The target is a helix-turn-helix DNA-binding protein from unclassified Caudoviricetes.

Target sequence: MVKETIGNRLKSELIKNKLSPGELRRRAEEFGVKIESNSLSNYMSGNRTPDYKTLLALSKVLEKPMTYFLGDEFEEWERKKFIDGKHRTAITIDQAN

Starting minibinder: SEEEIDDDADDILEFIKRFLKKAVESGVVTKEDVEAGYEKYLEPISPDDLDSEELQYIFFKVMDYLERKIKSKELTAELFRIVDEAEKELQ

Predicted structure:
Amino acid sequence: MVKETIGNRLKSELIKNKLSPGELRRRAEEFGVKIESNSLSNYMSGNRTPDYKTLLALSKVLEKPMTYFLGDEFEEWERKKFIDGKHRTAITIDQAN
Amino acid sequence: SEEEIDDDADDILEFIKRFLKKAVESGVVTKEDVEAGYEKYLEPISPDDLDSEELQYIFFKVMDYLERKIKSKELTAELFRIVDEAEKELQ
């Protein structure tokens, strides 16, 4: 089950930065990371999560934290693990907005 | 064969320890920054109680914290080298 994947965030950043997948791969190579075309396609489709080195390269090329590319699953896990009794009602913000 | 990070929690924990040690030894980050990041994000959770996915998430939290301390391209390149080295040592 996937709400927001690394693939969705990758595609969004490519559009925002006006980069083709090929140019993303070339820029990652400037950091010494070779991303195969098949691998990038699988990352963008959500079928595979990149390894640590690849995430770091994407982070540097797209200027986003590594954790940004882990998507909603990471953010949901983070909330569950680090909420220590603080109120999560969005501080009275109407959640039906 | 492909390089893969197994979901074995012991291997991932060893990777994290090796990476952090190398990053401090190389001067990419300070020991104090590593301790602050590790204690900030791992102290509420015993690392021995985490599965491999959770350890990877903790590592990414710590990396995000440490990355904000790195100001130069030279240190960034060193970080890439250390990540690669640590992954290869666990193959």

Every structure and binding effect described here is computed rather than measured.

## Step 1: Positions 63 and 83

Which direction does predicted binding move with the binder replacements Met63Phe and Val83Met?

Result: Nowhere; it stays about flat. In binder helix 3, Met63 only grazes target Met66, whereas Phe63 rests against target Leu56 and Lys60. In helix 4, Met83 keeps valine's contact with target Tyr52 and also reaches Lys53 and Leu56. The binder shifts, and its Phe60 trades target Leu55 for Leu56. The added contacts bring no clear benefit, so the starting design remains the parent, the best design so far.

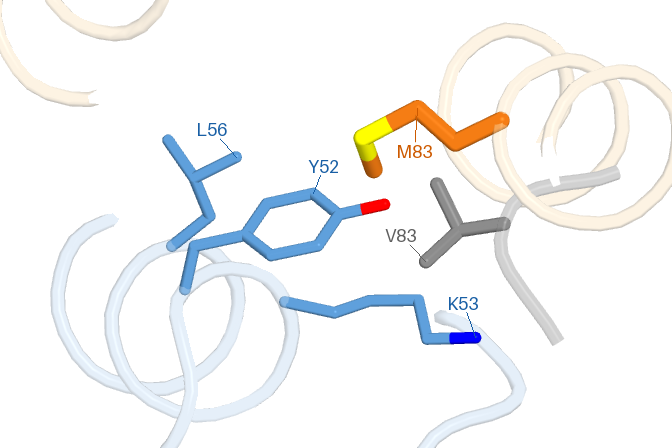
Val83Met beside target Tyr52, Lys53 and Leu56, with the old side chain gray, the new one orange and target residues blue. The close-ups each come from a single predicted structure, whose polar contacts are dashed; the text goes by what most predictions agree on, which may be fewer bonds.

## Step 2: Position 64

Can I order Asp64Glu without worrying about losing binding?

Result: No, predicted binding probably drops, though this is uncertain. Asp64 in binder helix 3 lies against target Thr67. Glutamate keeps the charge and adds one carbon, but the variant cannot be placed reliably, leaving the cause unclear. The parent stays.

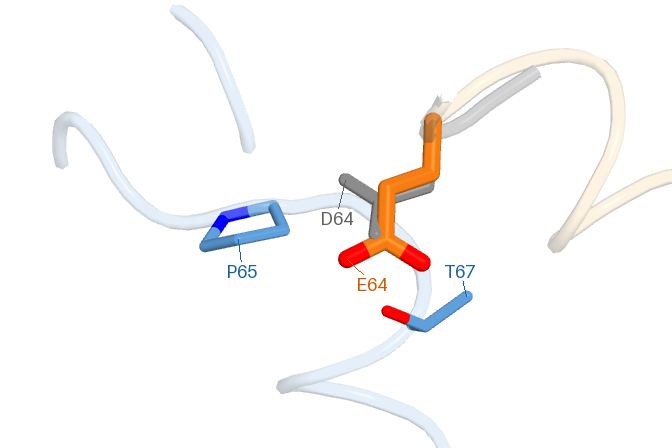
Asp64Glu laid onto the parent's pose, near target Pro65 and Thr67.

## Step 3: Positions 60 and 67

What do Phe60His and Glu67Lys do to binding?

Result: They are predicted to weaken it. Binder Phe60 fills a largely hydrophobic patch of target Tyr52, Leu55, Met66 and Leu70, which may suit polar histidine poorly. Glu67, also in helix 3, lies near target Lys60, where another lysine could be repelled. With no dependable pose, neither explanation can be singled out. Both replacements are dropped.

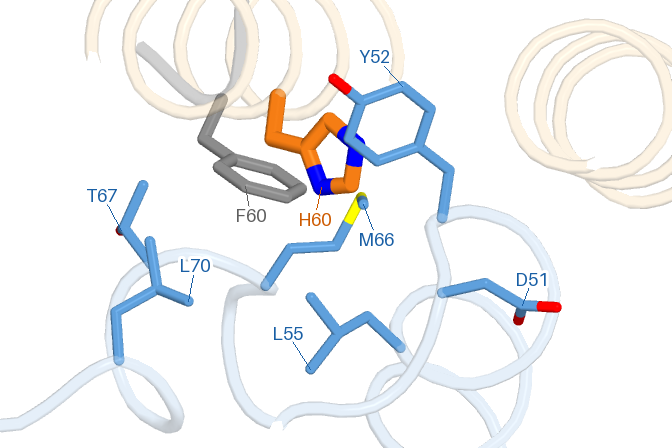
Phe60His laid onto the parent's pose, among target Tyr52, Leu55, Met66 and Leu70.

## Step 4: Positions 2 and 61

Does the binder bind the target better with Glu2Asn and Lys61Gly?

Result: No, the prediction is about the same. Binder Glu2 in helix 1 has no lasting target contact. Lys61 in helix 3 touches target Phe74 and forms a salt bridge with Glu78, neither of which glycine can reproduce. The variant's placement is uncertain, and the contacts do not explain this tolerance. The parent is unchanged.

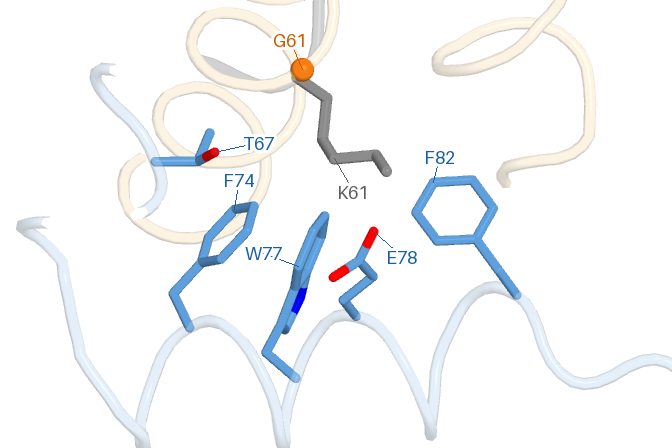
Lys61Gly laid onto the parent's pose, near target Phe74 and Glu78.

## Step 5: Position 54

Which direction does predicted binding move with Glu54Val?

Result: Downward. Glu54 in binder helix 3 lies against target Trp77 and pairs with Lys81. No reliable pose emerges for valine, but being short and uncharged, it presumably forfeits that salt bridge. Glu54 stays.

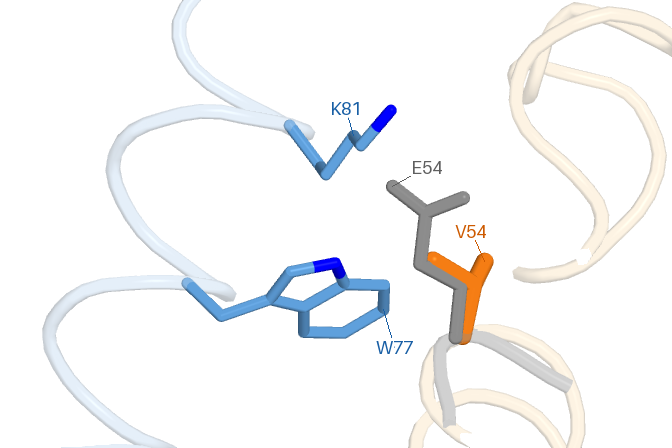
Glu54Val laid onto the parent's pose, beside target Trp77 and Lys81.

## Step 6: Position 80

Can I order Phe80Tyr without worrying about losing binding?

Result: No, binding is expected to drop. Phe80 in binder helix 4 nestles among target Phe31, Val33, Leu56, Ala57 and Lys60. The variant's position is unresolved, but tyrosine's hydroxyl may be hard to accommodate in this mostly nonpolar pocket. It is set aside.

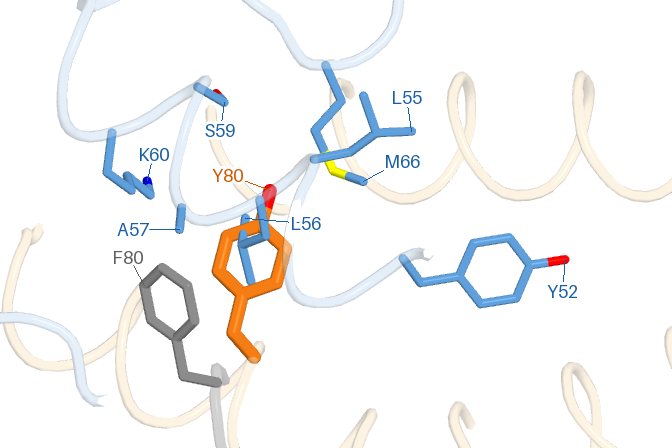
Phe80Tyr laid onto the parent's pose, near target Leu56, Ala57 and Lys60.

## Step 7: Positions 63 and 80

What do Met63Glu and Phe80Leu do to binding?

Result: They weaken predicted binding. Glutamate brings a charge to where binder Met63 brushes target Met66, while leucine changes the shape filling the pocket at target Phe31 and Leu56. Either could be responsible, and there is no trustworthy pose to consult. Neither is kept.

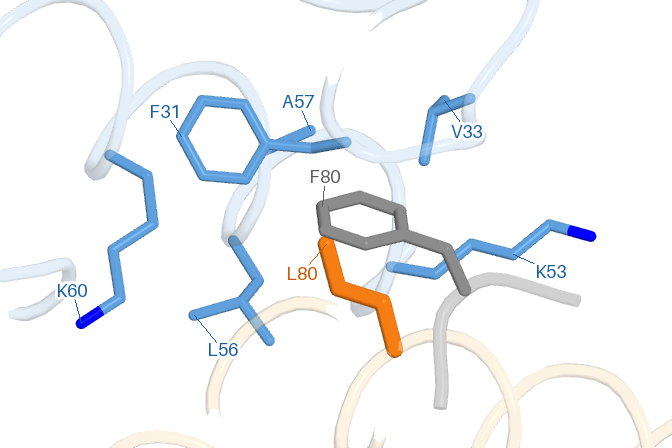
Phe80Leu with target Phe31, Val33, Leu56, Ala57 and Lys60.

## Step 8: Positions 60 and 77

Does the binder bind the target better with Phe60Ile and Ala77Ile?

Result: Yes, far better in the prediction. Binder Ile60 retains target Tyr52, Met66 and Leu70, exchanging Leu55 for Thr67. In helix 4, Ile77 reaches target Phe31, where alanine makes no consistent contact. Binder Gln56 also gains a hydrogen bond to target Tyr52, and binder Met63 meets target Leu56. Better hydrophobic fit is a plausible reason, though neither isoleucine can be credited alone. This becomes the parent.

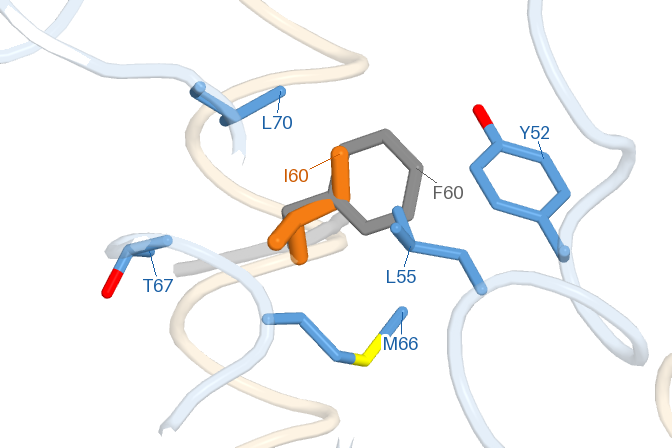
Phe60Ile among target Tyr52, Leu55, Met66, Thr67 and Leu70.

## Step 9: Positions 60 and 63

Which direction does predicted binding move with Ile60Leu and Met63His?

Result: Sharply downward. Leucine branches farther from the backbone than isoleucine and may fit differently between target Tyr52 and Leu70. Histidine adds polarity where binder Met63 touches target Leu56. The variant finds no convincing pose, and the two effects cannot be separated. The parent stands.

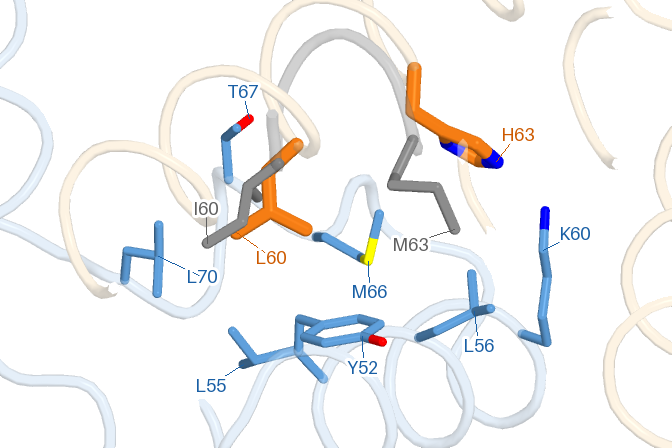
Ile60Leu and Met63His with target Tyr52, Leu56, Met66 and Leu70.

## Step 10: Positions 54 and 77

Can I order Glu54Asp and Ile77Phe without worrying about losing binding?

Result: No, modelled binding falls. Binder Asp54 preserves the hydrogen bond to target Trp77 and the salt bridge to Lys81, but no longer lies against the tryptophan. Binder Phe77 touches target Glu30 as well as Phe31, while binder Lys73 loses its salt bridge to Glu30. The shorter acid, the bulkier ring or both may be responsible. Neither carries forward.

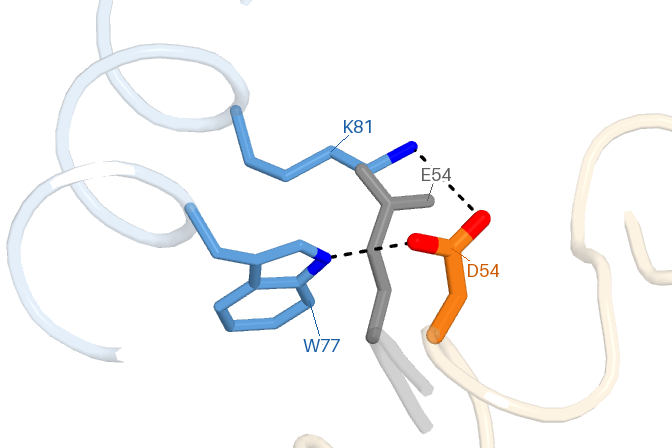
Glu54Asp beside target Trp77 and Lys81.

## Step 11: Position 80

What does Phe80Ile do to binding?

Result: It strengthens predicted binding. Binder Ile80 gives up target Val33 but holds Phe31, Leu56 and Ala57, and neighboring Leu79 now meets target Leu56. Two like-charge encounters also disappear: binder Asp84 with target Asp51, and binder Lys88 with target Lys53. A compact nonpolar side chain may let helix 4 settle more comfortably. Ile80 joins the parent.

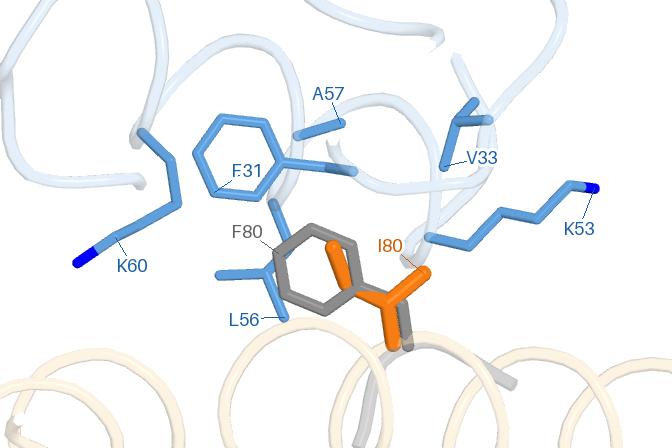
Phe80Ile among target Phe31, Val33, Leu56 and Ala57.

## Step 12: Positions 59 and 67

Does the binder bind the target better with Phe59Ala and Glu67Asp?

Result: Yes, it is predicted to bind better. Both replacements shrink helix 3 side chains. Ala59 still touches target Tyr52, and Asp67 keeps the salt bridge to target Lys60 while adding Leu56. The pose shifts: binder Met63 reaches target Tyr52 and binder Glu87 hydrogen-bonds to the backbone of target Lys53, although binder Gln56 loses its bond to Tyr52. Less bulk may permit better seating. Both enter the parent, their separate contributions unknown.

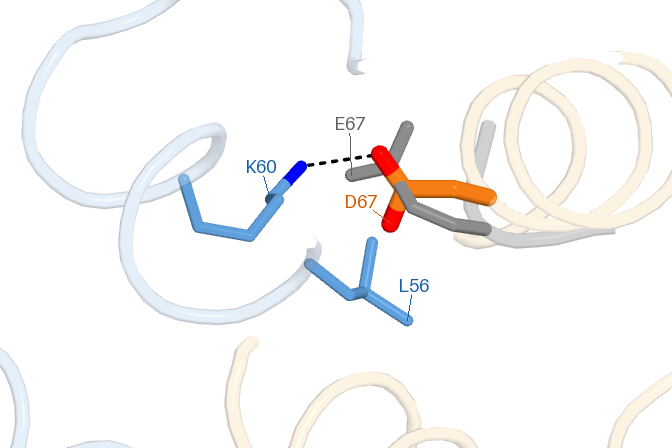
Glu67Asp beside target Leu56 and Lys60.

## Step 13: Position 64

Which direction does predicted binding move with Asp64Glu on this parent?

Result: Nowhere; it is essentially level. Both acids hydrogen-bond to target Thr67 and to the backbone of Met66 and Thr67. Glutamate leans on target Pro65 and Thr67 instead of Pro65 and Met66, and the binder shifts. The preserved bonds may explain why a probable loss in step 2 is tolerated here. Asp64 stays.

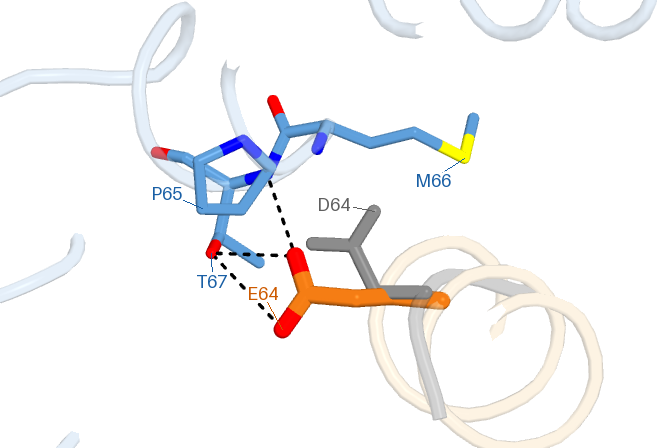
Asp64Glu beside target Pro65, Met66 and Thr67.

## Step 14: Positions 63 and 64

Can I order Met63Ile with Asp64Glu without worrying about losing binding?

Result: Yes, predicted binding holds steady. Binder Ile63 keeps target Tyr52 and Met66 and adds Leu56, while Glu64 again preserves the hydrogen bonds. Binder Ile60 loses touch with target Thr67, so gains and losses may cancel. The parent is retained.

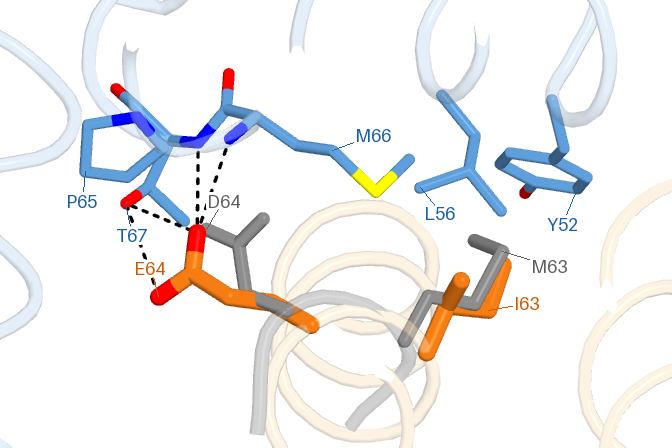
Met63Ile and Asp64Glu with target Tyr52, Leu56, Pro65, Met66 and Thr67.

## Step 15: Positions 57 and 63

What do Tyr57Phe and Met63Ile do to binding?

Result: Nothing notable is predicted. In binder helix 3, Phe57 keeps tyrosine's contacts with target Leu70, Phe74 and Trp77 and adds Val2, suggesting that the ring matters more than the hydroxyl. Ile63 again adds target Leu56, and the pose shifts. Neither is adopted.

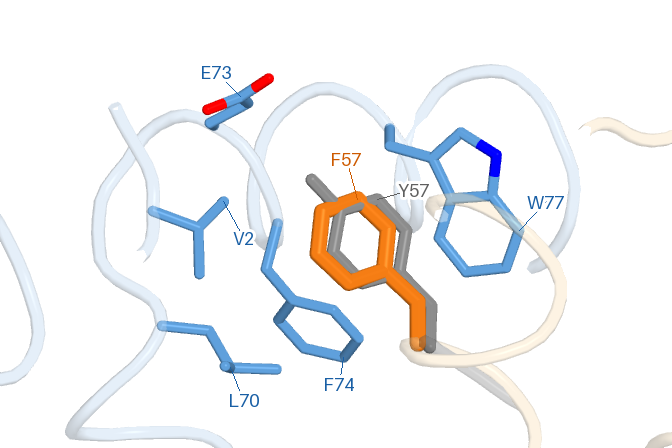
Tyr57Phe among target Val2, Leu70, Phe74 and Trp77.

## Step 16: Positions 68 and 80

Does the binder bind the target better with Arg68Lys and Ile80His?

Result: No, the prediction is worse. Position 68 in binder helix 3 stays clear of lasting contact. His80 keeps isoleucine's partners, adds target Val33 and hydrogen-bonds to the Phe31 backbone. However, binder Glu87 loses its bond to target Lys53, and binder Asp84 again approaches the like-charged target Asp51. A polar ring in a greasy pocket is the likelier cause, though it is not tested alone. The parent stays.

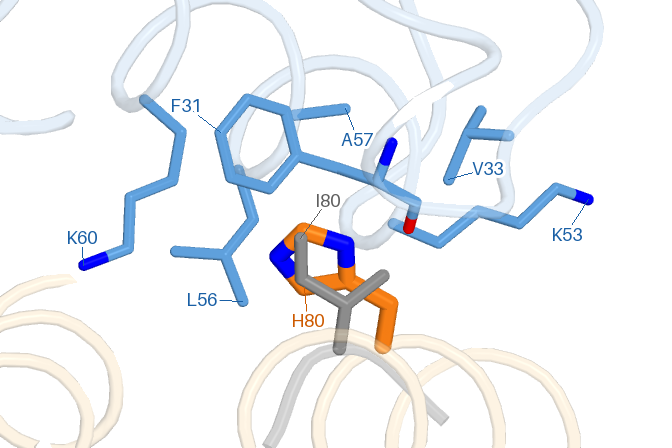
Ile80His among target Phe31, Val33, Leu56 and Ala57.

## What does this target want from a binder?

The best design comes from step 12. It carries Phe59Ala, Phe60Ile, Glu67Asp, Ala77Ile and Phe80Ile, and is predicted to bind far better than the start.

Final sequence: SEEEIDDDADDILEFIKRFLKKAVESGVVTKEDVEAGYEKYLEPISPDDLDSEELQYIAIKVMDYLDRKIKSKELTIELIRIVDEAEKELQ

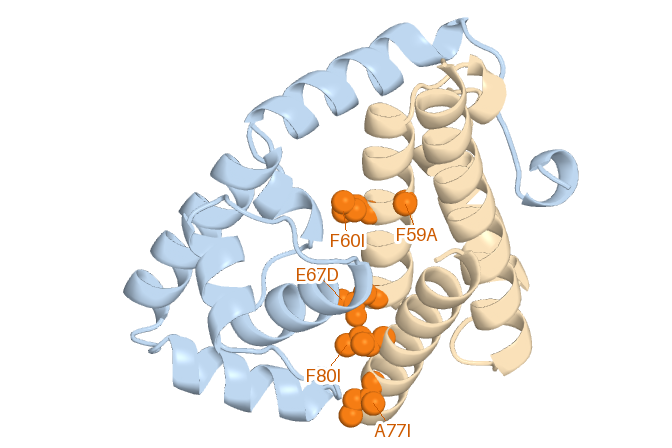
The final complex, target pale blue and binder pale orange, with side chains that differ from the start as orange spheres.

The predictions favor an interface carried mainly by binder helices 3 and 4, with compact hydrophobic side chains at its center. Ile60 faces target Tyr52, Met66 and Leu70; Ile77 faces Phe31; and Ile80 fills the pocket of Phe31, Leu56 and Ala57. Only Ile80's benefit is isolated. Binder position 57 takes either tyrosine or phenylalanine against target Phe74 and Trp77, position 63 tolerates several nonpolar residues, and alanine suffices at 59.

Around this core, the predictions favor well-placed acids: binder Glu54 at target Trp77 and Lys81, Asp67 at target Lys60, and either acid at 64 to bond with the backbone of target Met66 and Thr67.

They argue against valine at binder position 54 and polar rings at 80. Histidine or leucine at 60, glutamate or histidine at 63, aspartate at 54, lysine at 67, phenylalanine at 77 and leucine at 80 also deserve caution, though each loses only as part of a pair. Extra contacts alone do not reliably improve predicted binding; shape and polarity appear to matter more.